A binder for this site on the phosphocarrier protein HPr from Planctomycetota faces a mixed chemical problem: exposed methionine, isoleucine and phenylalanine side chains lie among acidic and basic ones. Covering greasy surface is generally favorable, whereas taking water from a charge is costly unless a partner replaces it.

The target sequence is: MPQEEQPVATRRVVVREPNGLHMRPAETVARTAMRFDATITLMQGDHRVDAKSIFDLITLAAEEGSELDLRAEGPDAEAAAETLATLFKNKFETPPSPGGEPPAK

The starting nanobody is: EVQLVESGGGVVQPGGSLRLSCAASGFTFSSYQMYWYRQAAGIERELIAAISTDGSADYVDSVKGRFTISRDNSENTMYLQMNSLRAEDTGLYYCATQLRIRPFKRERYWGQGTLVTVSS

Computed backbone of the complex, before any changes:
């Protein structure tokens, strides 16, 4: 069976929300991460979480100013890492949702 | 087929209580974190409560202390106990989960919502 190497992309990100990575910023990160096929991990020291899981992100309890390592591994790793890093840079400010509904599955 | 069915919504006066239920089917309920969202008229759905597979819970500030999320894995059901209801709590309440459809891929699933109206 051939050895399959997956692209890997890493970024250092900073929590810029005054109240930290709380419920709603965590939901925004997870919803954004779910767009990608890559495995996406956020790490704070030895604490590693699945960036596609809202509850896992909440367990980081990352305060404003916290630095996290973001690692994406998979076919779209570079796009995932860049999109998520941009999200952190913009303080989780996404455009207002059209119509106020979550995406359909 | 994955289904999430909310129930228990209704009309209640300020200060009152309601208990919402979310009946789940089509997946291994006990293996997934579960969520409550609400949507007031004219605004986007917002996450308000989350519960892990072992029952650990978290809440947004606006409901903390008034709302309690819980689950019964033997009945494939999640609950939201809402106490001290306010007019601002009026809206559609949705249960949701993030099912793992492949080792690296999750999909978000929603119920149809149950309406809660808080009016005097």
């Amino acid at each position: 069976m051939p050895q399959e190497e997956q692209p890997v992309a890493t970024r250092r990100v900073v929590v810029r929300e005054p109240n930290g990575l709380h419920m709603r910023p965590a939901e925004t990160v997870a919803r954004t991460a779910m767009r990608f096929d890559a495995t996406i991990t956020l790490m704070q020291g030895d604490h590693r979480v699945d960036a596609k899981s809202i509850f896992d992100l909440i367990t980081l309890a990352a305060e404003e100013g916290s630095e996290l390592d973001l690692r994406a591994e998979g076919p779209d790793a570079e796009a995932a890492a860049e999109t998520l890093a941009t999200l952190f840079k913009n303080k989780f400010e996404t455009p207002p949702s059209p119509g106020g509904e979550p995406p359909a599955k | 087929e994955v289904q999430l069915v909310e129930s228990g919504g209704g009309v209640v006066q300020p200060g009152g209580s309601l208990r919402l239920s979310c009946a789940a089917s089509g997946f291994t309920f006990s293996s997934y974190q579960m969520y409550w969202y609400r949507q007031a008229a004219g605004i986007e759905r917002e996450l308000i409560a989350a519960i892990s597979t072992d029952g650990s819970a978290d809440y947004v500030d606006s409901v903390k202390g008034r709302f309690t999320i819980s689950r019964d894995n033997s009945e494939n059901t999640m609950y939201l106990q809402m106490n001290s209801l306010r007019a601002e709590d009026t809206g559609l309440y949705y249960c949701a989960t993030q099912l793992r459809i492949r080792p690296f891929k999750r999909e978000r699933y929603w119920g149809q919502g149950t309406l809660v109206t808080v009016s005097s």

Every structure here, and every rise, fall or lack of change in binding, is a computational estimate rather than a measurement. Numbering runs sequentially along each chain, without an antibody scheme. Each variant mutates the best nanobody so far, the incumbent, and is compared with it.

Problem: Gln33, in the nanobody's CDR1 loop, hydrogen-bonds to target Ser53 and rests against target Phe55. What follows from mutating Gln33 to Trp?

Solution: Computed binding goes down sharply, and no reliable complex emerges. The large indole may not fit here.

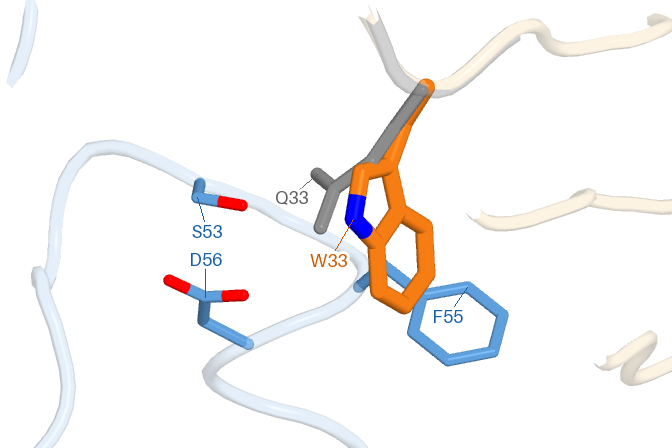
Gln33 to Trp, overlaid on the earlier pose, with the old side chain gray, the new one orange, and target Ser53, Phe55 and Asp56 blue. These views use one predicted model apiece and draw its polar contacts as dashes; a bond that most other predictions lack is treated as absent in the text.

Problem: How does Gln33 to Ile fare, replacing the same contacts with target Ser53 and Phe55?

Solution: It comes out far behind in the prediction, with its placement uncertain. A branched hydrocarbon may be a poor match for these partly polar surroundings.

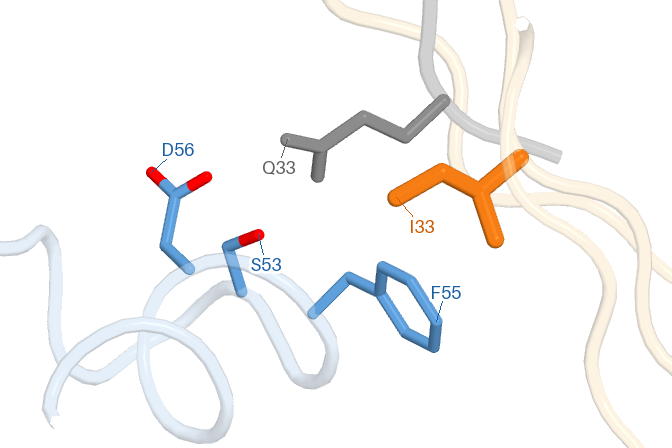
Gln33 to Ile beside target Ser53, Phe55 and Asp56.

Problem: Tyr35 in CDR1 touches target Ile54 and hydrogen-bonds to the backbone of target Phe55. What does Tyr35 to Met do?

Solution: It is predicted to impair binding severely, leaving no trustworthy arrangement. Methionine is hydrophobic but lacks the ring and hydroxyl, either of which may matter.

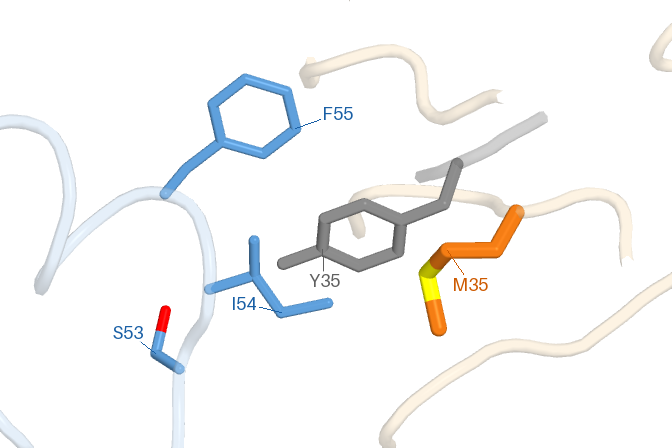
Tyr35 to Met with target Ser53, Ile54 and Phe55.

Problem: Arg108 in CDR3 forms a salt bridge with target Glu27, close to the like charge of target Arg31. What is the effect of Arg108 to Lys?

Solution: The mutation is predicted to be very damaging, and the binding geometry becomes doubtful. Since the charge is retained, arginine's reach or its broad hydrogen-bonding head probably counts.

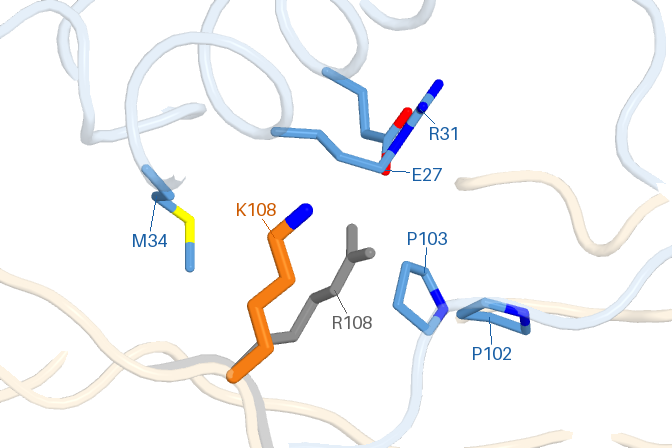
Arg108 to Lys, overlaid on the earlier pose, near target Glu27, Arg31 and Met34.

Problem: Gln33 to Asn shortens the amide side chain that meets target Ser53 and Phe55. Which way does the prediction move?

Solution: Computed binding goes up, and this variant becomes the incumbent. Asn33 keeps the Phe55 contact but loses the hydrogen bond, so contacts do not explain the gain. A shorter chain may give up less freedom on binding.

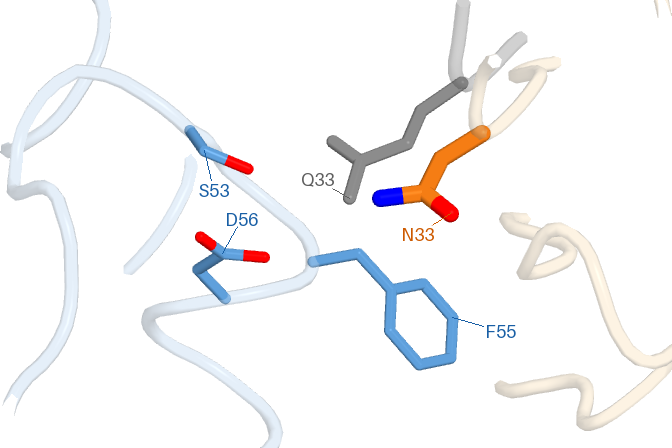
Gln33 to Asn beside target Ser53, Phe55 and Asp56.

Problem: Gln98 in CDR3 hydrogen-bonds to the backbone of target Lys52 and Ile54 and leans on the latter. What happens with Gln98 to Glu?

Solution: It is predicted to be tolerated, without clear gain, so the incumbent keeps Gln98. Glu98 touches target Met34 and Ser53 and hydrogen-bonds to Ser53 and the Ile54 backbone. Nanobody Leu47 and Arg108 gain contacts with target Ile54 and Met34, respectively. These additions may just offset the lost Lys52 bond.

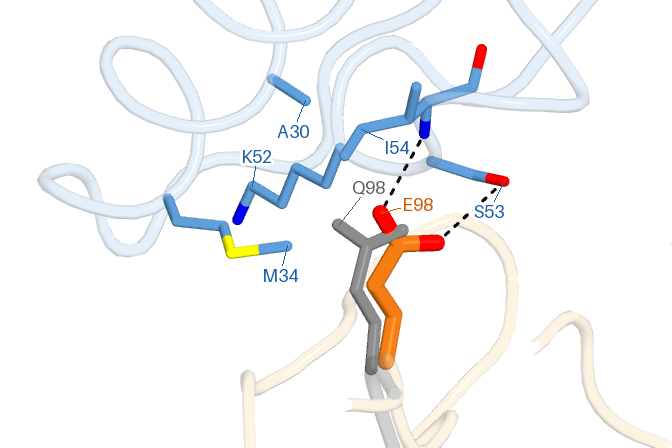
Gln98 to Glu among target Met34, Lys52, Ser53 and Ile54.

Problem: Ala50 in CDR2 sits against target Met23 and Phe55. What comes of Ala50 to Val, which adds two methyl groups?

Solution: Computed binding drops steeply, and the nanobody has no dependable placement. Alanine may already fill the available space.

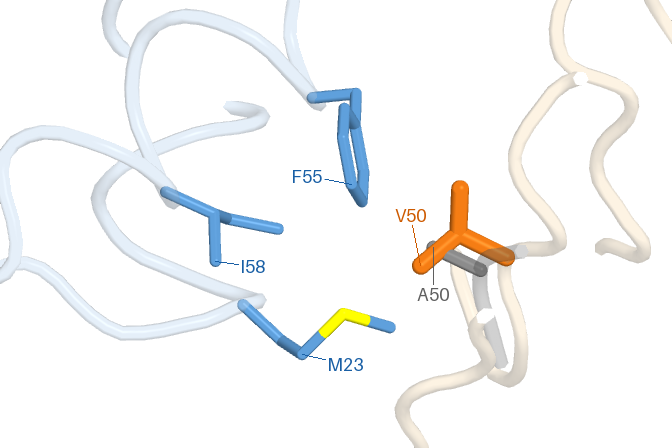
Ala50 to Val with target Met23, Phe55 and Ile58.

Problem: Ser52 in CDR2 also contacts target Phe55. How does Ser52 to Tyr compare?

Solution: The variant falls far behind in the prediction, with no convincing complex. Aromatic rings can stack, but there is probably too little room here.

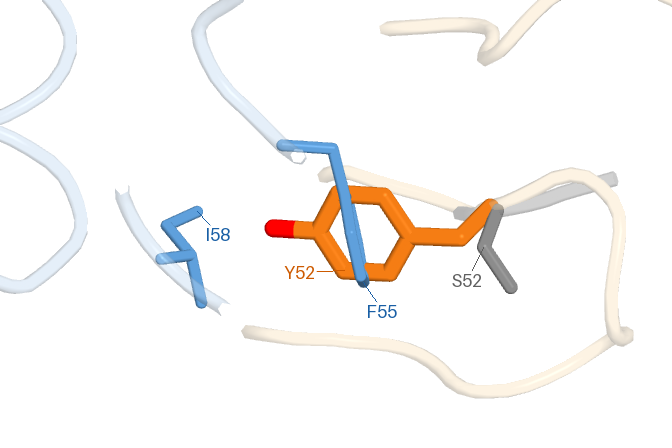
Ser52 to Tyr, overlaid on the earlier pose, near target Phe55 and Ile58.

Problem: Ser52 to Arg exchanges that small neighbor of target Phe55 for a flexible cation. What is the result?

Solution: It is predicted to impair binding greatly, and its contacts cannot be assigned reliably. Bulk or buried charge may outweigh any attraction to the ring.

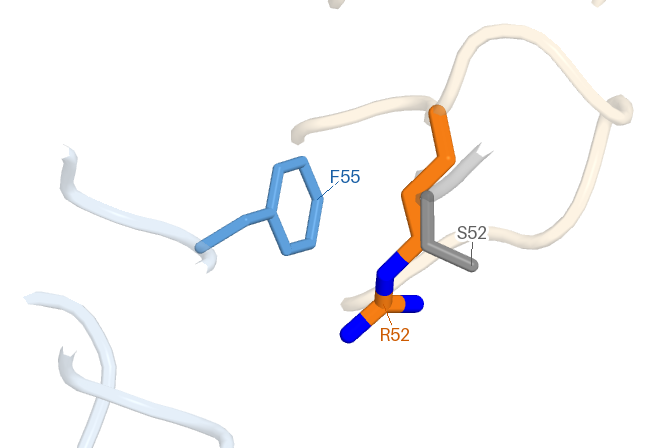
Ser52 to Arg beside target Phe55.

Problem: What about Ser52 to Phe, which puts a purely hydrocarbon ring where serine meets target Phe55?

Solution: Computed binding goes far down, again without a settled geometry. Three large replacements behave alike, suggesting a size limit.

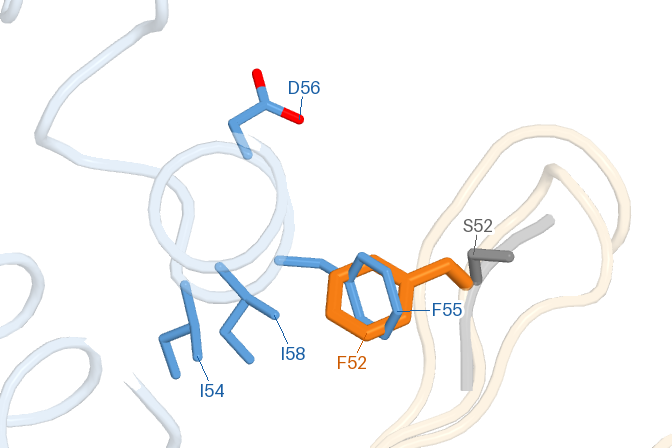
Ser52 to Phe, overlaid on the earlier pose, with target Ile54, Phe55, Asp56 and Ile58.

Problem: In the incumbent, Phe104 of CDR3 lies against target Thr39, while its backbone hydrogen-bonds to target Lys52. What does Phe104 to Gly do?

Solution: It is predicted to be advantageous and joins Asn33 in the incumbent. The backbone bond survives, and nanobody Ser56 now reaches target Phe55. Glycine's flexibility may let the loop settle more comfortably.

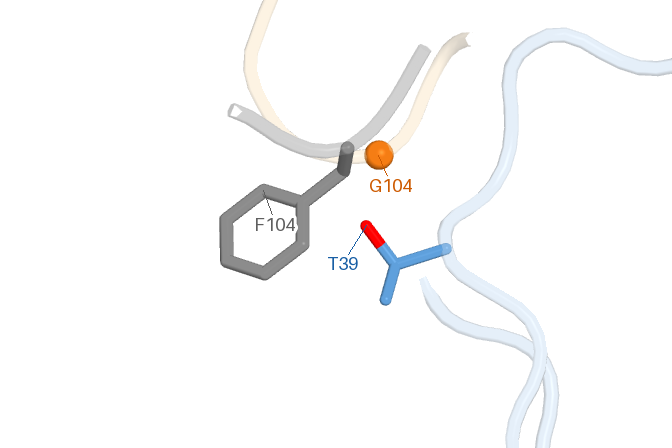
Phe104 to Gly next to target Thr39.

Problem: Nanobody Asn33 touches target Phe55. How does Asn33 to Glu, adding length and charge, turn out?

Solution: Computed binding is about level, and Asn33 stays. Glu33 still touches Phe55 but approaches the like charge of target Asp56, and nanobody Ser56 loses its Phe55 contact. The contacts leave unexplained why this costs so little.

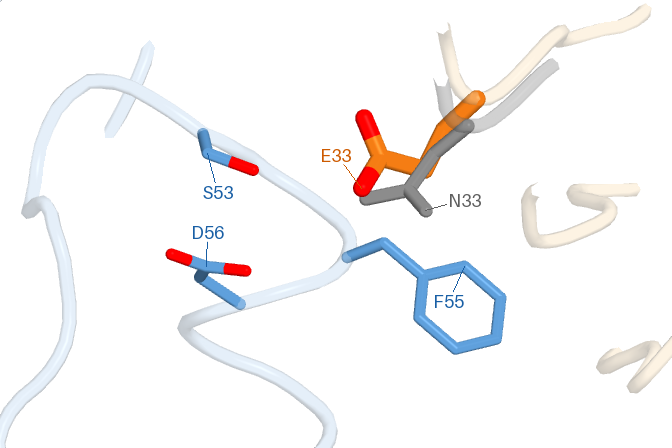
Asn33 to Glu beside target Ser53, Phe55 and Asp56.

Problem: Asp58 in CDR2 rests on target Met23. What follows from lengthening it, Asp58 to Glu?

Solution: The mutation is predicted to be neutral and is not kept. Glu58 contacts target Phe55 and Ile58 instead, apparently an even trade.

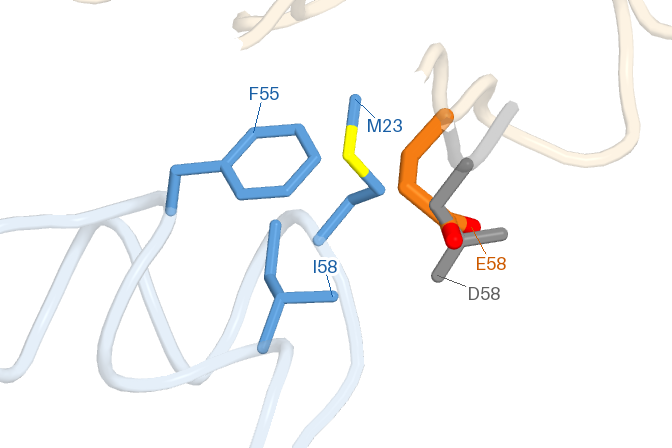
Asp58 to Glu with target Met23, Phe55 and Ile58.

Problem: Tyr35 to Lys puts an amine-tipped chain where tyrosine meets target Ile54 and the Phe55 backbone. How does it fare?

Solution: It is predicted to be highly damaging, with no credible docking. Together with the methionine variant, this suggests that a flexible chain cannot stand in for the rigid phenol.

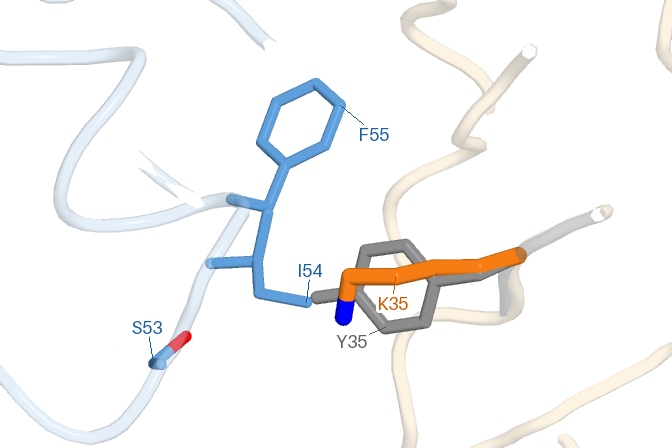
Tyr35 to Lys, overlaid on the earlier pose, near target Ser53, Ile54 and Phe55.

Problem: Nanobody Gly104 hydrogen-bonds to target Lys52 through its backbone. What is the effect of Gly104 to Tyr?

Solution: Computed binding goes down, so glycine remains. Tyr104 keeps the bond and touches target Thr39, as phenylalanine does. Both rings trail glycine, suggesting that this contact does not repay the constraint on the loop.

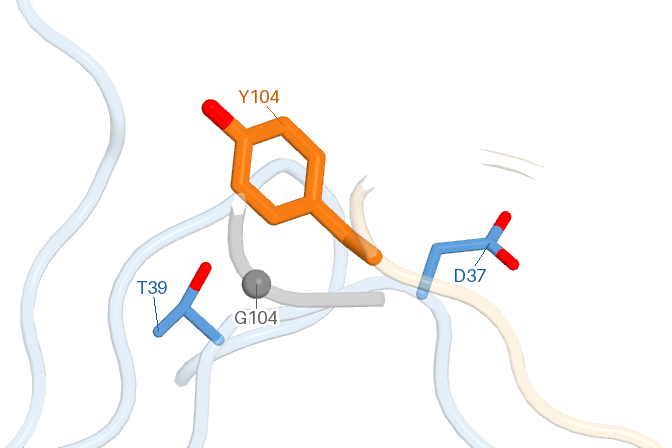
Gly104 to Tyr near target Asp37 and Thr39.

Problem: Arg106 in CDR3 forms a salt bridge with target Asp50 and lies along target Met34 and Lys52. What happens with Arg106 to Gln?

Solution: It comes out far behind in the prediction. Gln106 still touches Lys52 but offers Asp50 only a hydrogen bond. Nanobody Tyr35 loses its bond to target Phe55, and nanobody Gln98 loses its hold on target Ile54, although nanobody Leu47 and Arg108 pick up target Ile54 and Met34. The salt bridge probably helps keep the wider interface aligned.

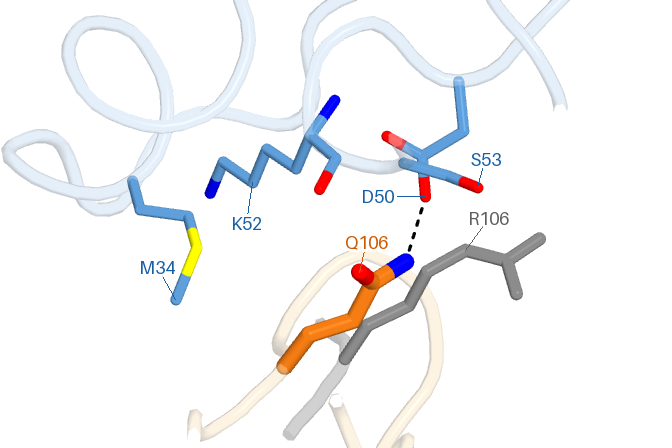
Arg106 to Gln among target Met34, Asp50, Lys52 and Ser53.

Problem: Nanobody Gln98 now touches target Met34 and Ile54 and bonds to the target backbone at Lys52 and Ile54. What does Gln98 to Glu do with Gly104 present?

Solution: It is predicted to improve binding and enters the incumbent. Glu98 contacts target Ser53 and Ile54, keeping the Ile54 backbone bond. Nanobody Asn33 gains a hydrogen bond to Ser53, while nanobody Leu47 and Arg108 reach target Ile54 and Met34. Since the same mutation is neutral alongside Phe104, glycine may let the loop accommodate it better.

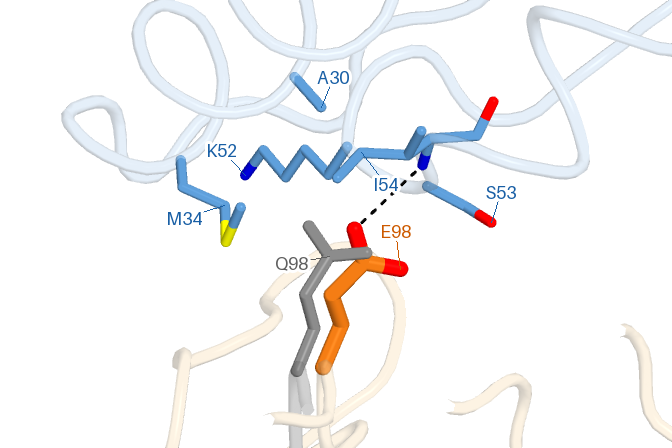
Gln98 to Glu with target Ala30, Met34, Lys52, Ser53 and Ile54.

The best design overall carries Gln33 to Asn, Gln98 to Glu and Phe104 to Gly. It comes out far ahead of the start in the prediction, with a confidently modelled interface.

Its sequence is: EVQLVESGGGVVQPGGSLRLSCAASGFTFSSYNMYWYRQAAGIERELIAAISTDGSADYVDSVKGRFTISRDNSENTMYLQMNSLRAEDTGLYYCATELRIRPGKRERYWGQGTLVTVSS

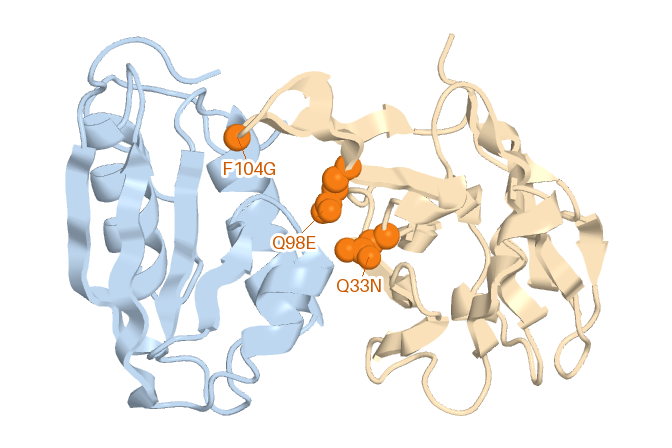
The whole final complex, with the target pale blue, the nanobody pale orange and the mutated side chains as orange spheres.

The predictions favor a binder that fits closely around target Met23, Ile54 and Phe55. On the nanobody, that means tyrosine at 35, small side chains at 50 and 52, and a polar residue such as asparagine at 33, while either acid serves at 58. In CDR3 they favor glycine at 104 and, in its company, glutamate at 98.

Around this patch, they favor arginines at nanobody positions 106 and 108, paired with target Asp50 and Glu27. Modelled salt bridges also join nanobody Glu46 to target Arg24, and nanobody Arg102 and Lys105 to target Asp37, though no variant tests them. The changes to avoid, by these predictions, are extra bulk at 50 or 52, large or branched hydrophobes at 33, flexible chains at 35, aromatic rings at 104, and loss of the arginine at 106 or 108.